Mutating a minibinder against a DUF3237 domain-containing protein

The binder covers a surface of short strands and connecting loops on an archaeal DUF3237 domain-containing protein, where threonines are interspersed with prolines and aliphatic side chains. The structures and outcomes described here all come from computation, and none has been checked by experiment.

Target sequence: MQMSKKTKGDLLVENTGKLVSTTVREISPTGIKLEYNSQDQTKGRYKANGVSTTTVWLKTDGTAEWETKGIETTNEGDFIATWGKGTGKNTSPTTQSWEGEVNFMTQSKKLSWLNNAKGWVEGSGNQVTGESHGKIFEQK

Starting binder, 76 residues: MIRLRFKFDLDGPVDEEPEEEVLEELPDGADLLARFEIDEDGNLIVIMTIPADELEAAREFWRAYLRNYREAKEAA

Co-folded model of the target and the binder:
Amino acid sequence: MQMSKKTKGDLLVENTGKLVSTTVREISPTGIKLEYNSQDQTKGRYKANGVSTTTVWLKTDGTAEWETKGIETTNEGDFIATWGKGTGKNTSPTTQSWEGEVNFMTQSKKLSWLNNAKGWVEGSGNQVTGESHGKIFEQK
Amino acid sequence: MIRLRFKFDLDGPVDEEPEEEVLEELPDGADLLARFEIDEDGNLIVIMTIPADELEAAREFWRAYLRNYREAKEAA
């Protein structure tokens, strides 16, 4: 997916996350692979609660590459899968900002427009509090 | 498995090494958890559970991380 040339469109959803655990998957002198597991709440064009797992490749300069996978359910019982990838950077030793692509898949007829949606996420988080916030915009 | 604690004085000299302490030894199969804290003096605390033979790589990573942070802070 081409990332840097796309125009950021309307806001689709906002999410908040609460970090449940952080696991160390790989260590090297130049990078560390962390796995974050979070409980997430989503609101906006749809409302859902779910969980996600995000792999982060943190480099010594505080920049990172991330990949995420998540599963959400709406109050009506619709199921939404999400996945994405992008980049991030430390904004302090314990806080981060990130951006990237997000994709959706659902069997919901009400939310079937998600199957053709491509999202651009911009978010921030704090490793001490475990709190994160994100906004997902439509990519055009 | 070992549980490590690294302590970073974020305002210290660029070349100052982080303090480290092995907190405990754990059996193989222990959860490989990491936790980040800020102590009462504003130091960054990183606690991580890793295989013992990865200790040197962890030292080198966090040493470089802290050095890069301090250098970037001074350049601003």
């Amino acid at each position: 997916m081409q990332m840097s040339k796309k125009t950021k469109g309307d806001l689709l959803v906002e999410n908040t996350g609460k970090l449940v655990s952080t696991t160390v998957r790989e260590i090297s002198p130049t990078g560390i692979k962390l796995e974050y597991n979070s409980q997430d709440q989503t609101k906006g064009r749809y409302k859902a609660n779910g969980v996600s797992t995000t792999t982060v490749w943190l480099k010594t300069d505080g920049t990172a590459e991330w990949e995420t996978k998540g599963i959400e359910t709406t109050n009506e019982g619709d199921f939404i899968a999400t996945w994405g990838k992008g980049t991030g950077k430390n904004t302090s030793p314990t806080t981060q900002s990130w951006e990237g692509e997000v994709n959706f898949m659902t069997q919901s007829k009400k939310l079937s427009w998600l199957n053709n949606a491509k999202g651009w996420v911009e978010g921030s988080g704090n490793q001490v509090t475990g709190e994160s916030h994100g906004k997902i915009f439509e990519q055009k | 498995m070992i549980r490590l604690r690294f302590k970073f004085d974020l305002d210290g000299p660029v070349d100052e090494e982080p303090e480290e302490e092995v907190l405990e030894e754990l059996p193989d199969g222990a959860d490989l958890l990491a936790r980040f804290e800020i102590d009462e003096d504003g130091n960054l605390i990183v606690i991580m559970t890793i295989p013992a033979d990865e200790l040197e790589a962890a030292r080198e990573f966090w040493r470089a991380y802290l050095r890069n942070y301090r250098e970037a802070k001074e350049a601003a």

The binder's third strand and the loop before it run alongside target Thr22 and Val24. Its helix passes target Ile27 and Pro29 and continues over Thr60 toward Asn90 and Pro93. Each mutant is made from the baseline, the best design so far, and compared with it. The starting binder is the first baseline.

The L32V/I50E mutant probably binds much less strongly. In the baseline, binder Leu32 makes a loop backbone hydrogen bond to target Val24, and binder Ile50, on the fourth strand, rests against target Ile27. The mutant has no reliable placement on the target. A carboxylate against isoleucine is a plausible liability, although the two mutations cannot be separated here.

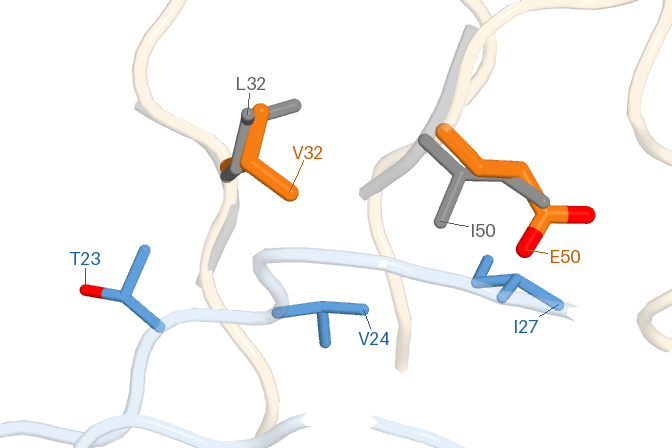
L32V/I50E near target Thr23, Val24 and Ile27, with old side chains in gray, new ones in orange and target residues in blue. The close-ups each come from a single predicted structure, whose polar contacts are dashed; the text goes by what most predictions agree on, which may be fewer bonds.

The L33D/F61Q mutations are predicted to compromise affinity severely. Binder Leu33, on the third strand, only grazes target Ser21 to Thr23. Binder Phe61, on the helix, nestles among target Pro29 to Ile32 and Leu58 to Thr60. No convincing complex emerges for the mutant, perhaps because a polar amide cannot replace the broad nonpolar face of that ring.

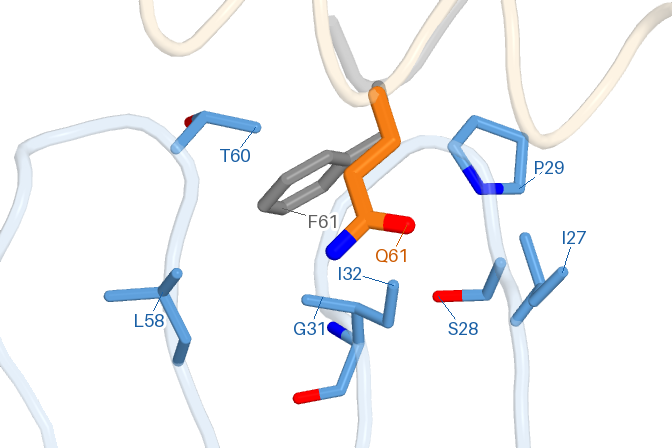
F61Q laid onto the baseline pose, near target Pro29, Gly31, Ile32, Leu58 and Thr60.

In the L10D/Y65F mutant, the predicted interaction is greatly weakened. The binder's loop residue Leu10 ordinarily touches target Pro93, while its helical Tyr65 lies against target Thr60 and hydrogen-bonds to Asn90. One mutation puts charge beside a proline ring and the other removes a hydroxyl. Either could account for the mutant's lack of a dependable binding position.

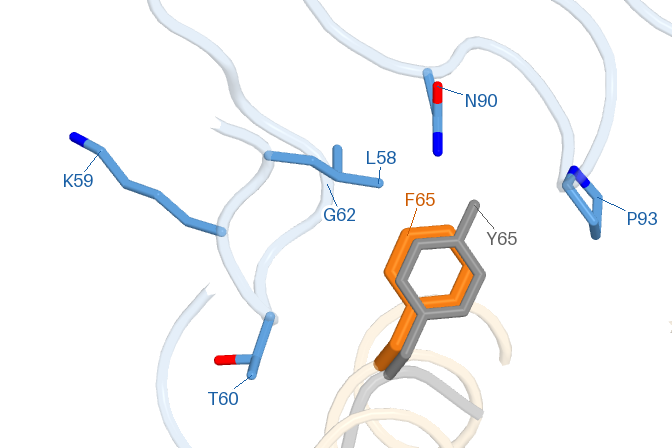
Y65F near target Leu58, Thr60, Asn90 and Pro93.

With L32Q/F61M applied, binding is expected to fall sharply. The mutant's position on the target is uncertain. Glutamine could in principle keep the backbone bond to target Val24, and methionine keeps binder position 61 hydrophobic. A flexible chain may fill the site by target Gly31 and Ile32 less well than a flat ring, but the glutamine could also contribute.

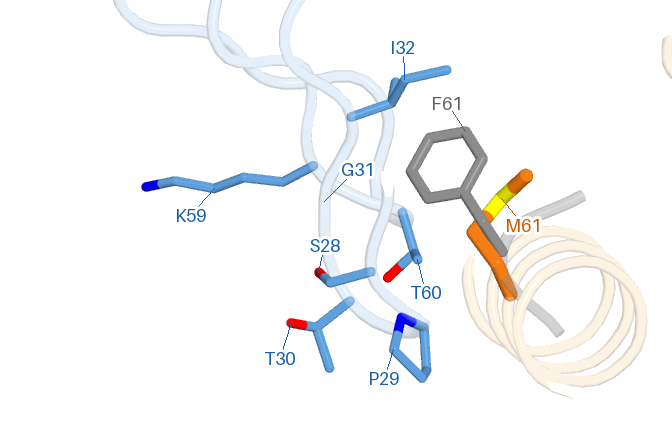
F61M laid onto the baseline pose, near target Pro29, Gly31, Ile32 and Thr60.

The Y65N/N68D mutant probably binds far more weakly, and it has no clear docked arrangement. Binder Asn68, a helical turn beyond Tyr65, normally hydrogen-bonds to target Thr60 and touches Asp61. Aspartate there may repel target Asp61, while asparagine at binder position 65 gives up the reach and ring surface of tyrosine.

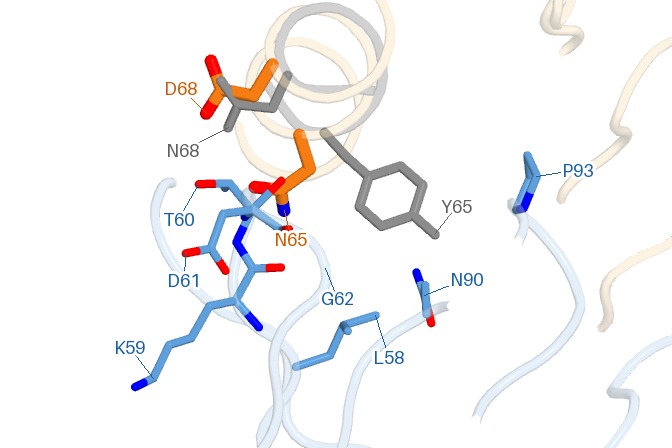
Y65N/N68D laid onto the baseline pose, near target Thr60, Asp61, Asn90 and Pro93.

The N68T mutation is predicted to leave affinity about the same. Binder Thr68 still touches target Asp61 but loses asparagine's packing and hydrogen bonds with target Thr60. Those bonds therefore seem dispensable, possibly because water can satisfy the same groups. The baseline keeps Asn68.

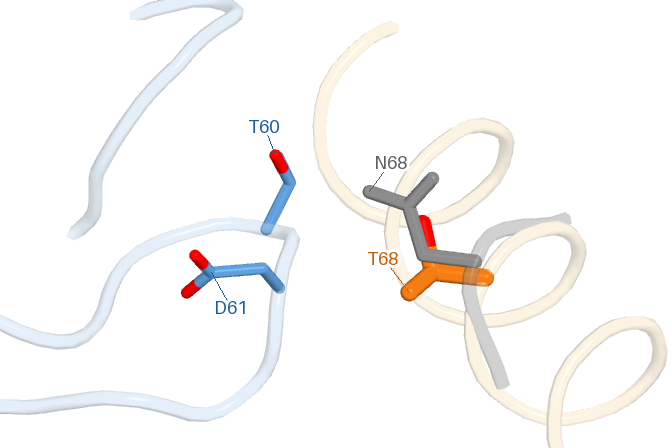
N68T beside target Thr60 and Asp61.

In the L32V/A58V mutant, the modelled interaction is weakened. Binder Val32 keeps the backbone bond to target Val24 and adds packing against it, and binder Val58 touches target Ile27 as alanine did. Binder Glu54 gains contact with that isoleucine, Ala57 trades it for target Pro29, and Asn68 loses a hydrogen bond to target Thr60. A branched valine may sit poorly in the helix, though the contacts give no clear cause.

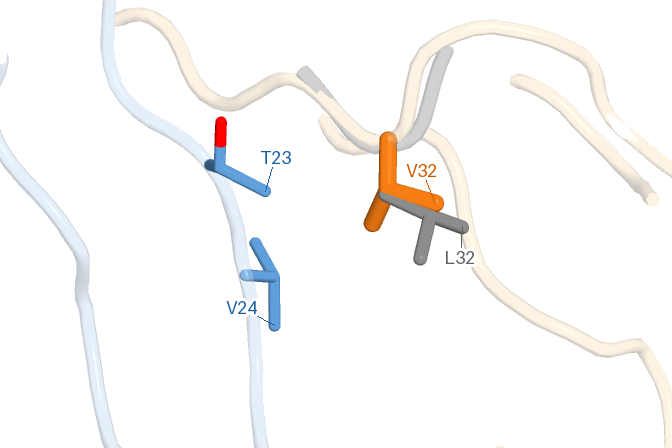
L32V beside target Thr23 and Val24.

With L32S/A64L applied, predicted binding is enhanced. Binder Ser32 keeps the backbone pairing with target Val24 and adds a side-chain hydrogen bond to that residue's backbone. On the helix, Leu64 offers target Thr60 more nonpolar surface than alanine did. Binder Ala57 now reaches target Pro29 and binder Trp62 reaches target Ile32, while Asn68 gives up a bond to target Thr60. Either mutation could be responsible, and both enter the baseline.

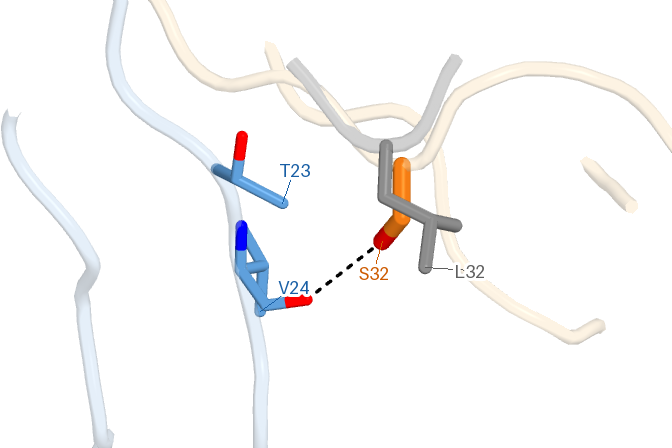
L32S beside target Thr23 and Val24.

The L10V/E54S mutant probably binds much less strongly, with no trustworthy pose. Valine shortens the binder loop side chain that meets target Pro93. Serine replaces helical Glu54, which only brushes target Ile27. Lost reach toward the proline or a less stable helix might be responsible, but such modest contacts do not readily explain so large a drop.

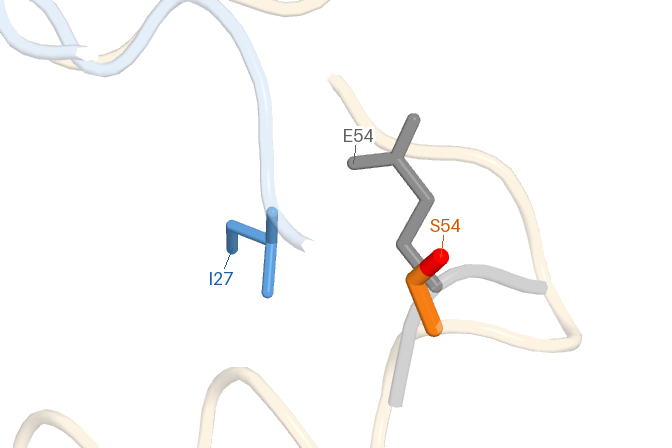
E54S near target Ile27.

The L33Q/A34S mutations are predicted to cut affinity substantially. Binder Ser34 preserves alanine's backbone bond to target Thr22, and binder Gln33 grazes target Thr22 and Thr23 much as leucine did, though no longer Val24. The contacts hardly account for the outcome. Making both residues polar may disturb the packing of the binder's own strand.

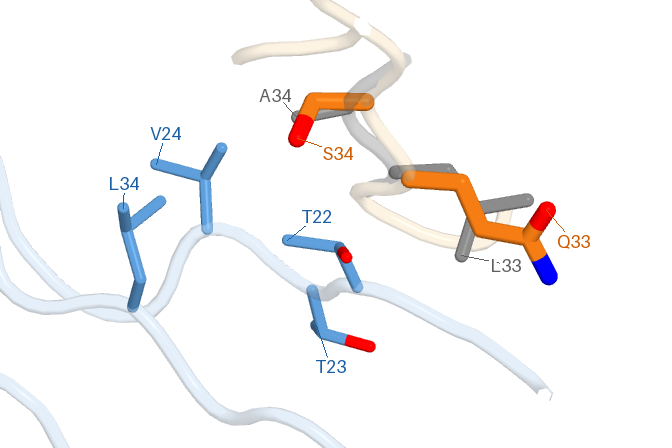
L33Q/A34S near target Thr22, Thr23, Val24 and Leu34.

In the A34V/F61Y mutant, the computed interaction is greatly weakened, and no reliable complex forms. Valine adds bulk where the binder strand pairs with target Thr22. Tyrosine adds a hydroxyl to the ring lodged between target Ile32 and Leu58. Crowding at either place is conceivable.

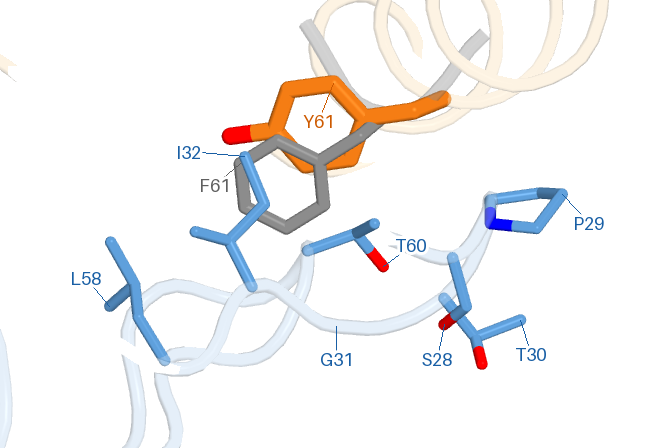
F61Y laid onto the baseline pose, near target Pro29, Gly31, Ile32, Leu58 and Thr60.

With I38L/Y69F applied, binding is expected to improve. On the third strand, binder Leu38 settles against target Thr94, which isoleucine only skimmed in the baseline. On the helix, Phe69 keeps tyrosine's contact with target Pro93 without a hydroxyl to accommodate. Binder Asn68 gains packing and a hydrogen bond with target Thr60, while Tyr65 loses a bond to the target Pro93 backbone. Better nonpolar fit at either position could explain the gain, and both mutations are carried forward.

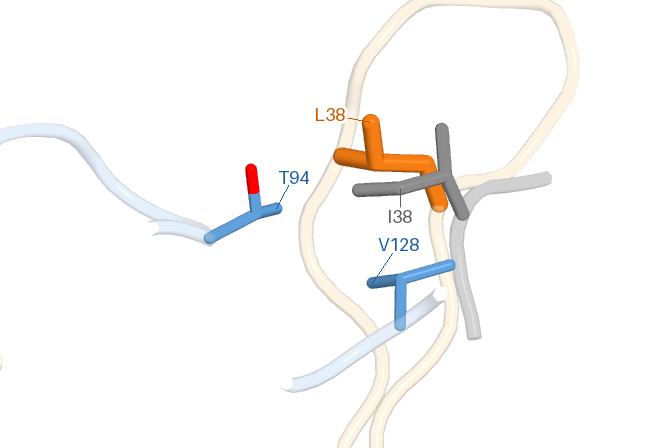
I38L beside target Thr94 and Val128.

The S32D/A57G mutant probably binds far less strongly, and its placement is unresolved. Aspartate cannot donate serine's side-chain hydrogen bond to the target Val24 backbone. Glycine removes the binder methyl group that meets target Ile27, Ser28 and Pro29, and it also tends to loosen helices. The pair may thus unsettle both the strand pairing and the helix.

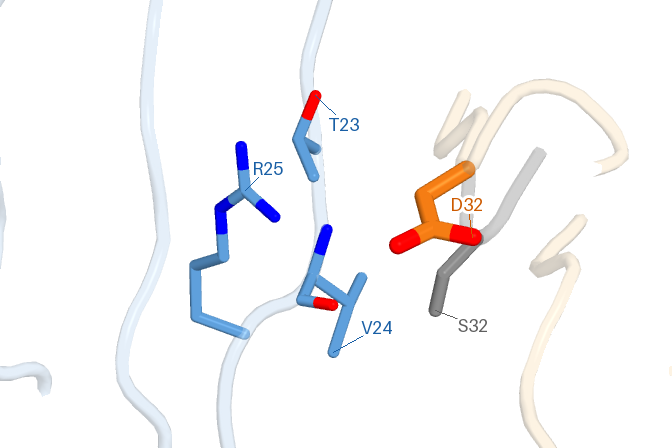
S32D near target Thr23, Val24 and Arg25.

The S32L/F61W mutations are predicted to compromise affinity heavily. Binder Leu32 retains the backbone pairing with target Val24 but lacks serine's extra bond. Binder Trp61 still meets target Gly31, Ile32, Leu58 and Thr60, yet loses Pro29, Thr30 and Lys59. Binder Ala57, Ala58 and Leu38 part from target Pro29, Ile27 and Thr94 respectively, although Tyr65 gains target Pro93. The larger ring may displace the helix, but its effect is mixed with that of losing serine.

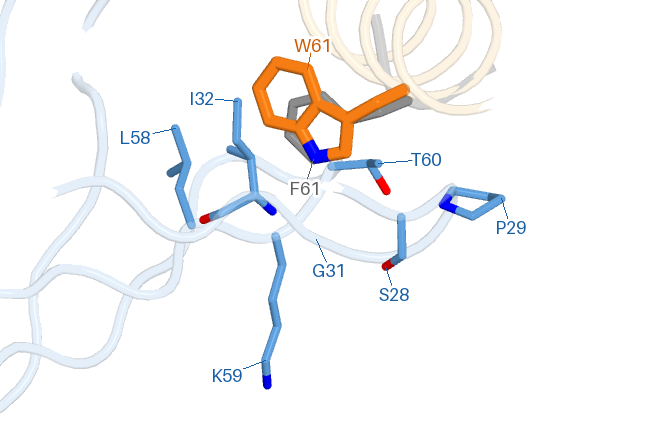
F61W near target Pro29, Gly31, Ile32, Leu58 and Thr60.

In the L44A mutant, the predicted interaction is strengthened. This position on the binder's fourth strand has only marginal contact with target Pro93 and Thr94, before and after. Binder Phe36 takes over from Leu38 against target Thr94, Ser32 packs against target Val24, and Tyr65 recovers its bond to the target Pro93 backbone. Binder Asn68 loses its hydrogen bonds to target Thr60. The benefit appears indirect, perhaps because a smaller side chain lets its neighbors settle. Ala44 joins the baseline.

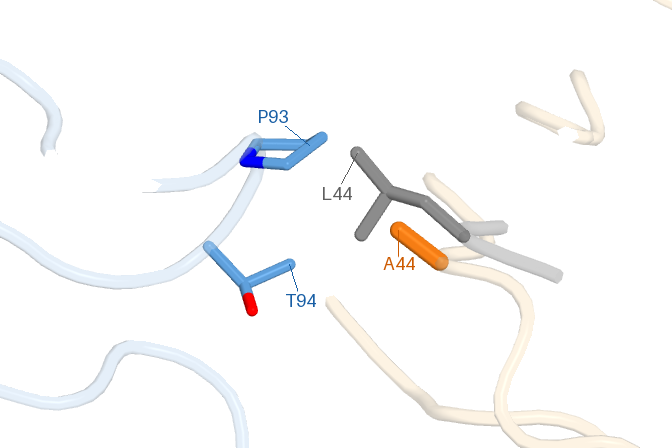
L44A near target Pro93 and Thr94.

With F61Y applied, predicted binding is greatly reduced. Binder Tyr61 keeps all of phenylalanine's partners and adds a hydrogen bond to the target Leu58 backbone, and Asn68 bonds to target Thr60 again. However, binder Glu54, Tyr65 and Phe69 lose their packing on target Ile27, Leu58 and Asn90 respectively. The hydroxyl alone is enough to cause the drop, possibly because burying it is costly and nudges the helix out of its fit.

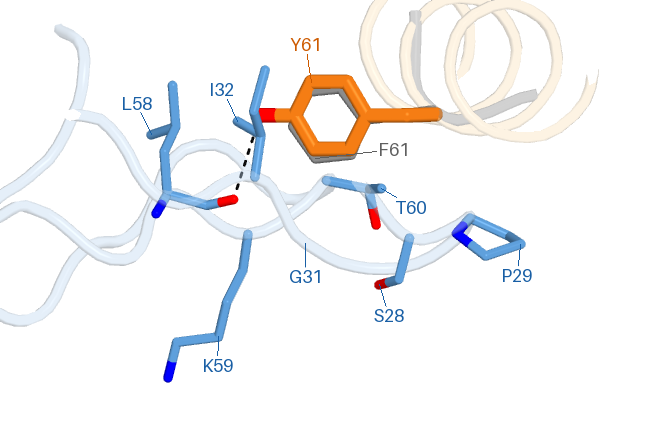
F61Y near target Pro29, Gly31, Ile32, Leu58 and Thr60.

The A34P/E37S mutant probably binds much more weakly, with no credible position on the target. Proline lacks a backbone NH and distorts strands, so it likely disrupts the pairing of binder position 34 with target Thr22. Binder Glu37, farther along the strand, only brushes target Val128, making its replacement the less obvious cause.

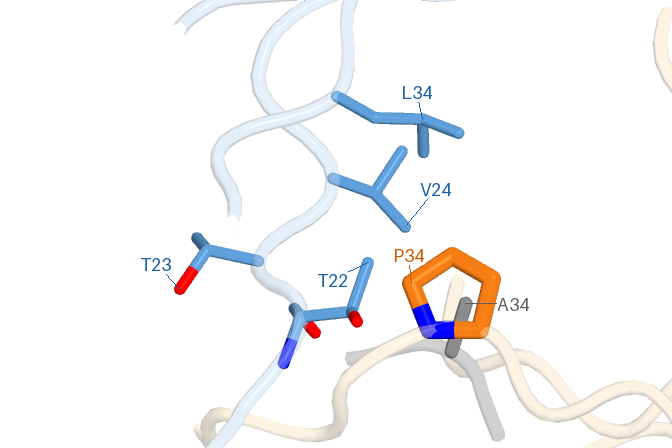
A34P laid onto the baseline pose, near target Thr22, Thr23, Val24 and Leu34.

The F69Y mutation is predicted to lower affinity. Binder Phe69 lies against target Asn90, Ser92 and Pro93, whereas tyrosine keeps only Pro93. A new bond from binder Asn68 to the target Thr60 backbone does not compensate. The plain ring apparently fits better, which suggests that Y69F contributed to the earlier gain with I38L.

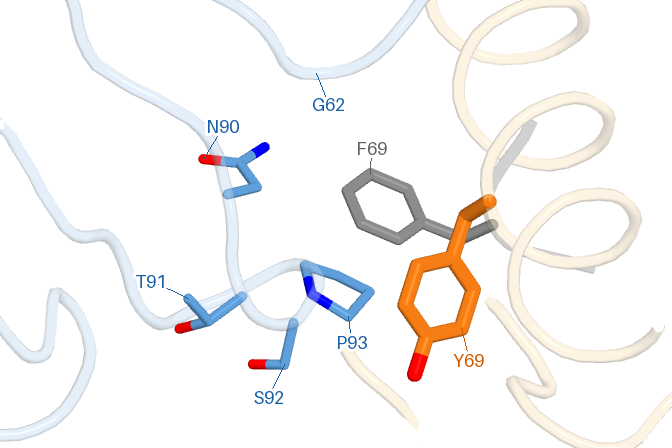
F69Y near target Asn90, Ser92 and Pro93.

In the E37Y/F61Y mutant, the modelled interaction is much weaker. Binder Tyr37 merely skims target Thr94 and Val128. Binder Tyr61 again bonds to the target Leu58 backbone, and Asn68 to that of Thr60, while binder Leu38, Glu54 and Tyr65 lose contact with target Val128, Ile27 and Leu58 respectively. This resembles F61Y alone, with no sign of rescue by E37Y.

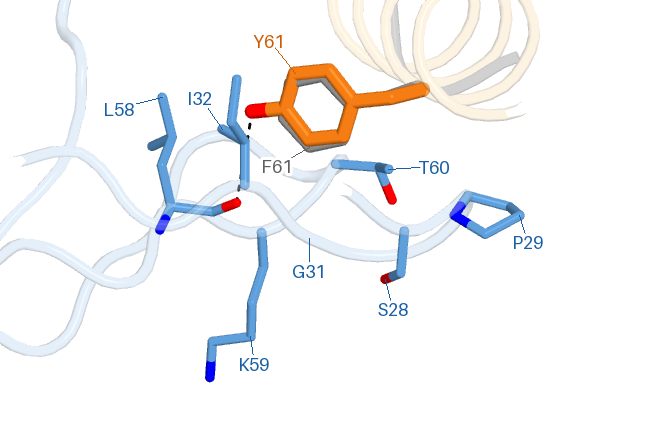
F61Y in the double mutant, near target Pro29, Gly31, Ile32, Leu58 and Thr60.

The best design overall carries L32S/I38L/L44A/A64L/Y69F. It is predicted to bind far better than the starting binder, and its interface is modelled with confidence.

Final binder: MIRLRFKFDLDGPVDEEPEEEVLEELPDGADSLARFELDEDGNAIVIMTIPADELEAAREFWRLYLRNFREAKEAA

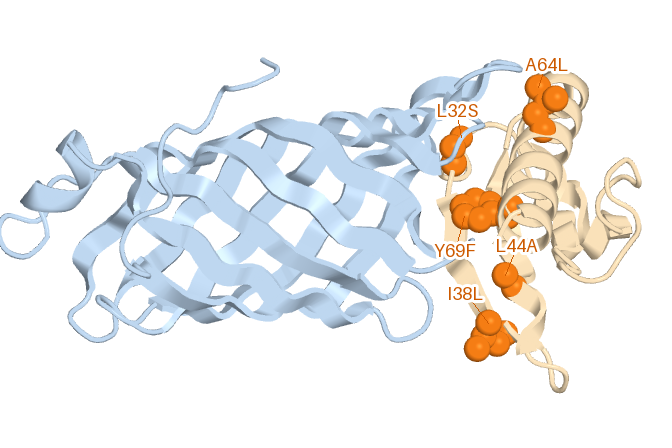
The final complex, with the target in pale blue, the binder in pale orange and side chains that differ from the start as orange spheres.

The predictions favor a binder that pairs its backbone with the target strand and lays closely fitted nonpolar side chains beside it. The center is binder Phe61, set among target Pro29 to Ile32 and Leu58 to Thr60. Every mutant that replaces it fares far worse, though only tyrosine is tested alone. Around it, the favored design places binder Ile50, Ala57 and Ala58 against target Ile27, Trp62 against target Ile32 and Leu64 against target Thr60.

Along the strand, the predictions favor small residues, binder Ser32 and Ala34, with backbone bonds to target Val24 and Thr22, and they retain Leu33 between them. Near target Asn90 and Pro93, they favor phenylalanine at binder position 69 and alanine at 44, with Leu10 and the hydrogen-bonding Tyr65 retained. Binder Phe36 and Leu38 cover target Thr94, Gln127 and Val128. Binder position 68 accepts either asparagine or threonine.

The clearest things to avoid are hydroxyls on the rings at binder positions 61 and 69. Paired mutations also argue, less directly, against acidic residues at the nonpolar contacts or beside target Asp61, proline in the pairing strand and glycine in the helix. In these predictions, an extra hydrogen bond does not make up for poorer packing.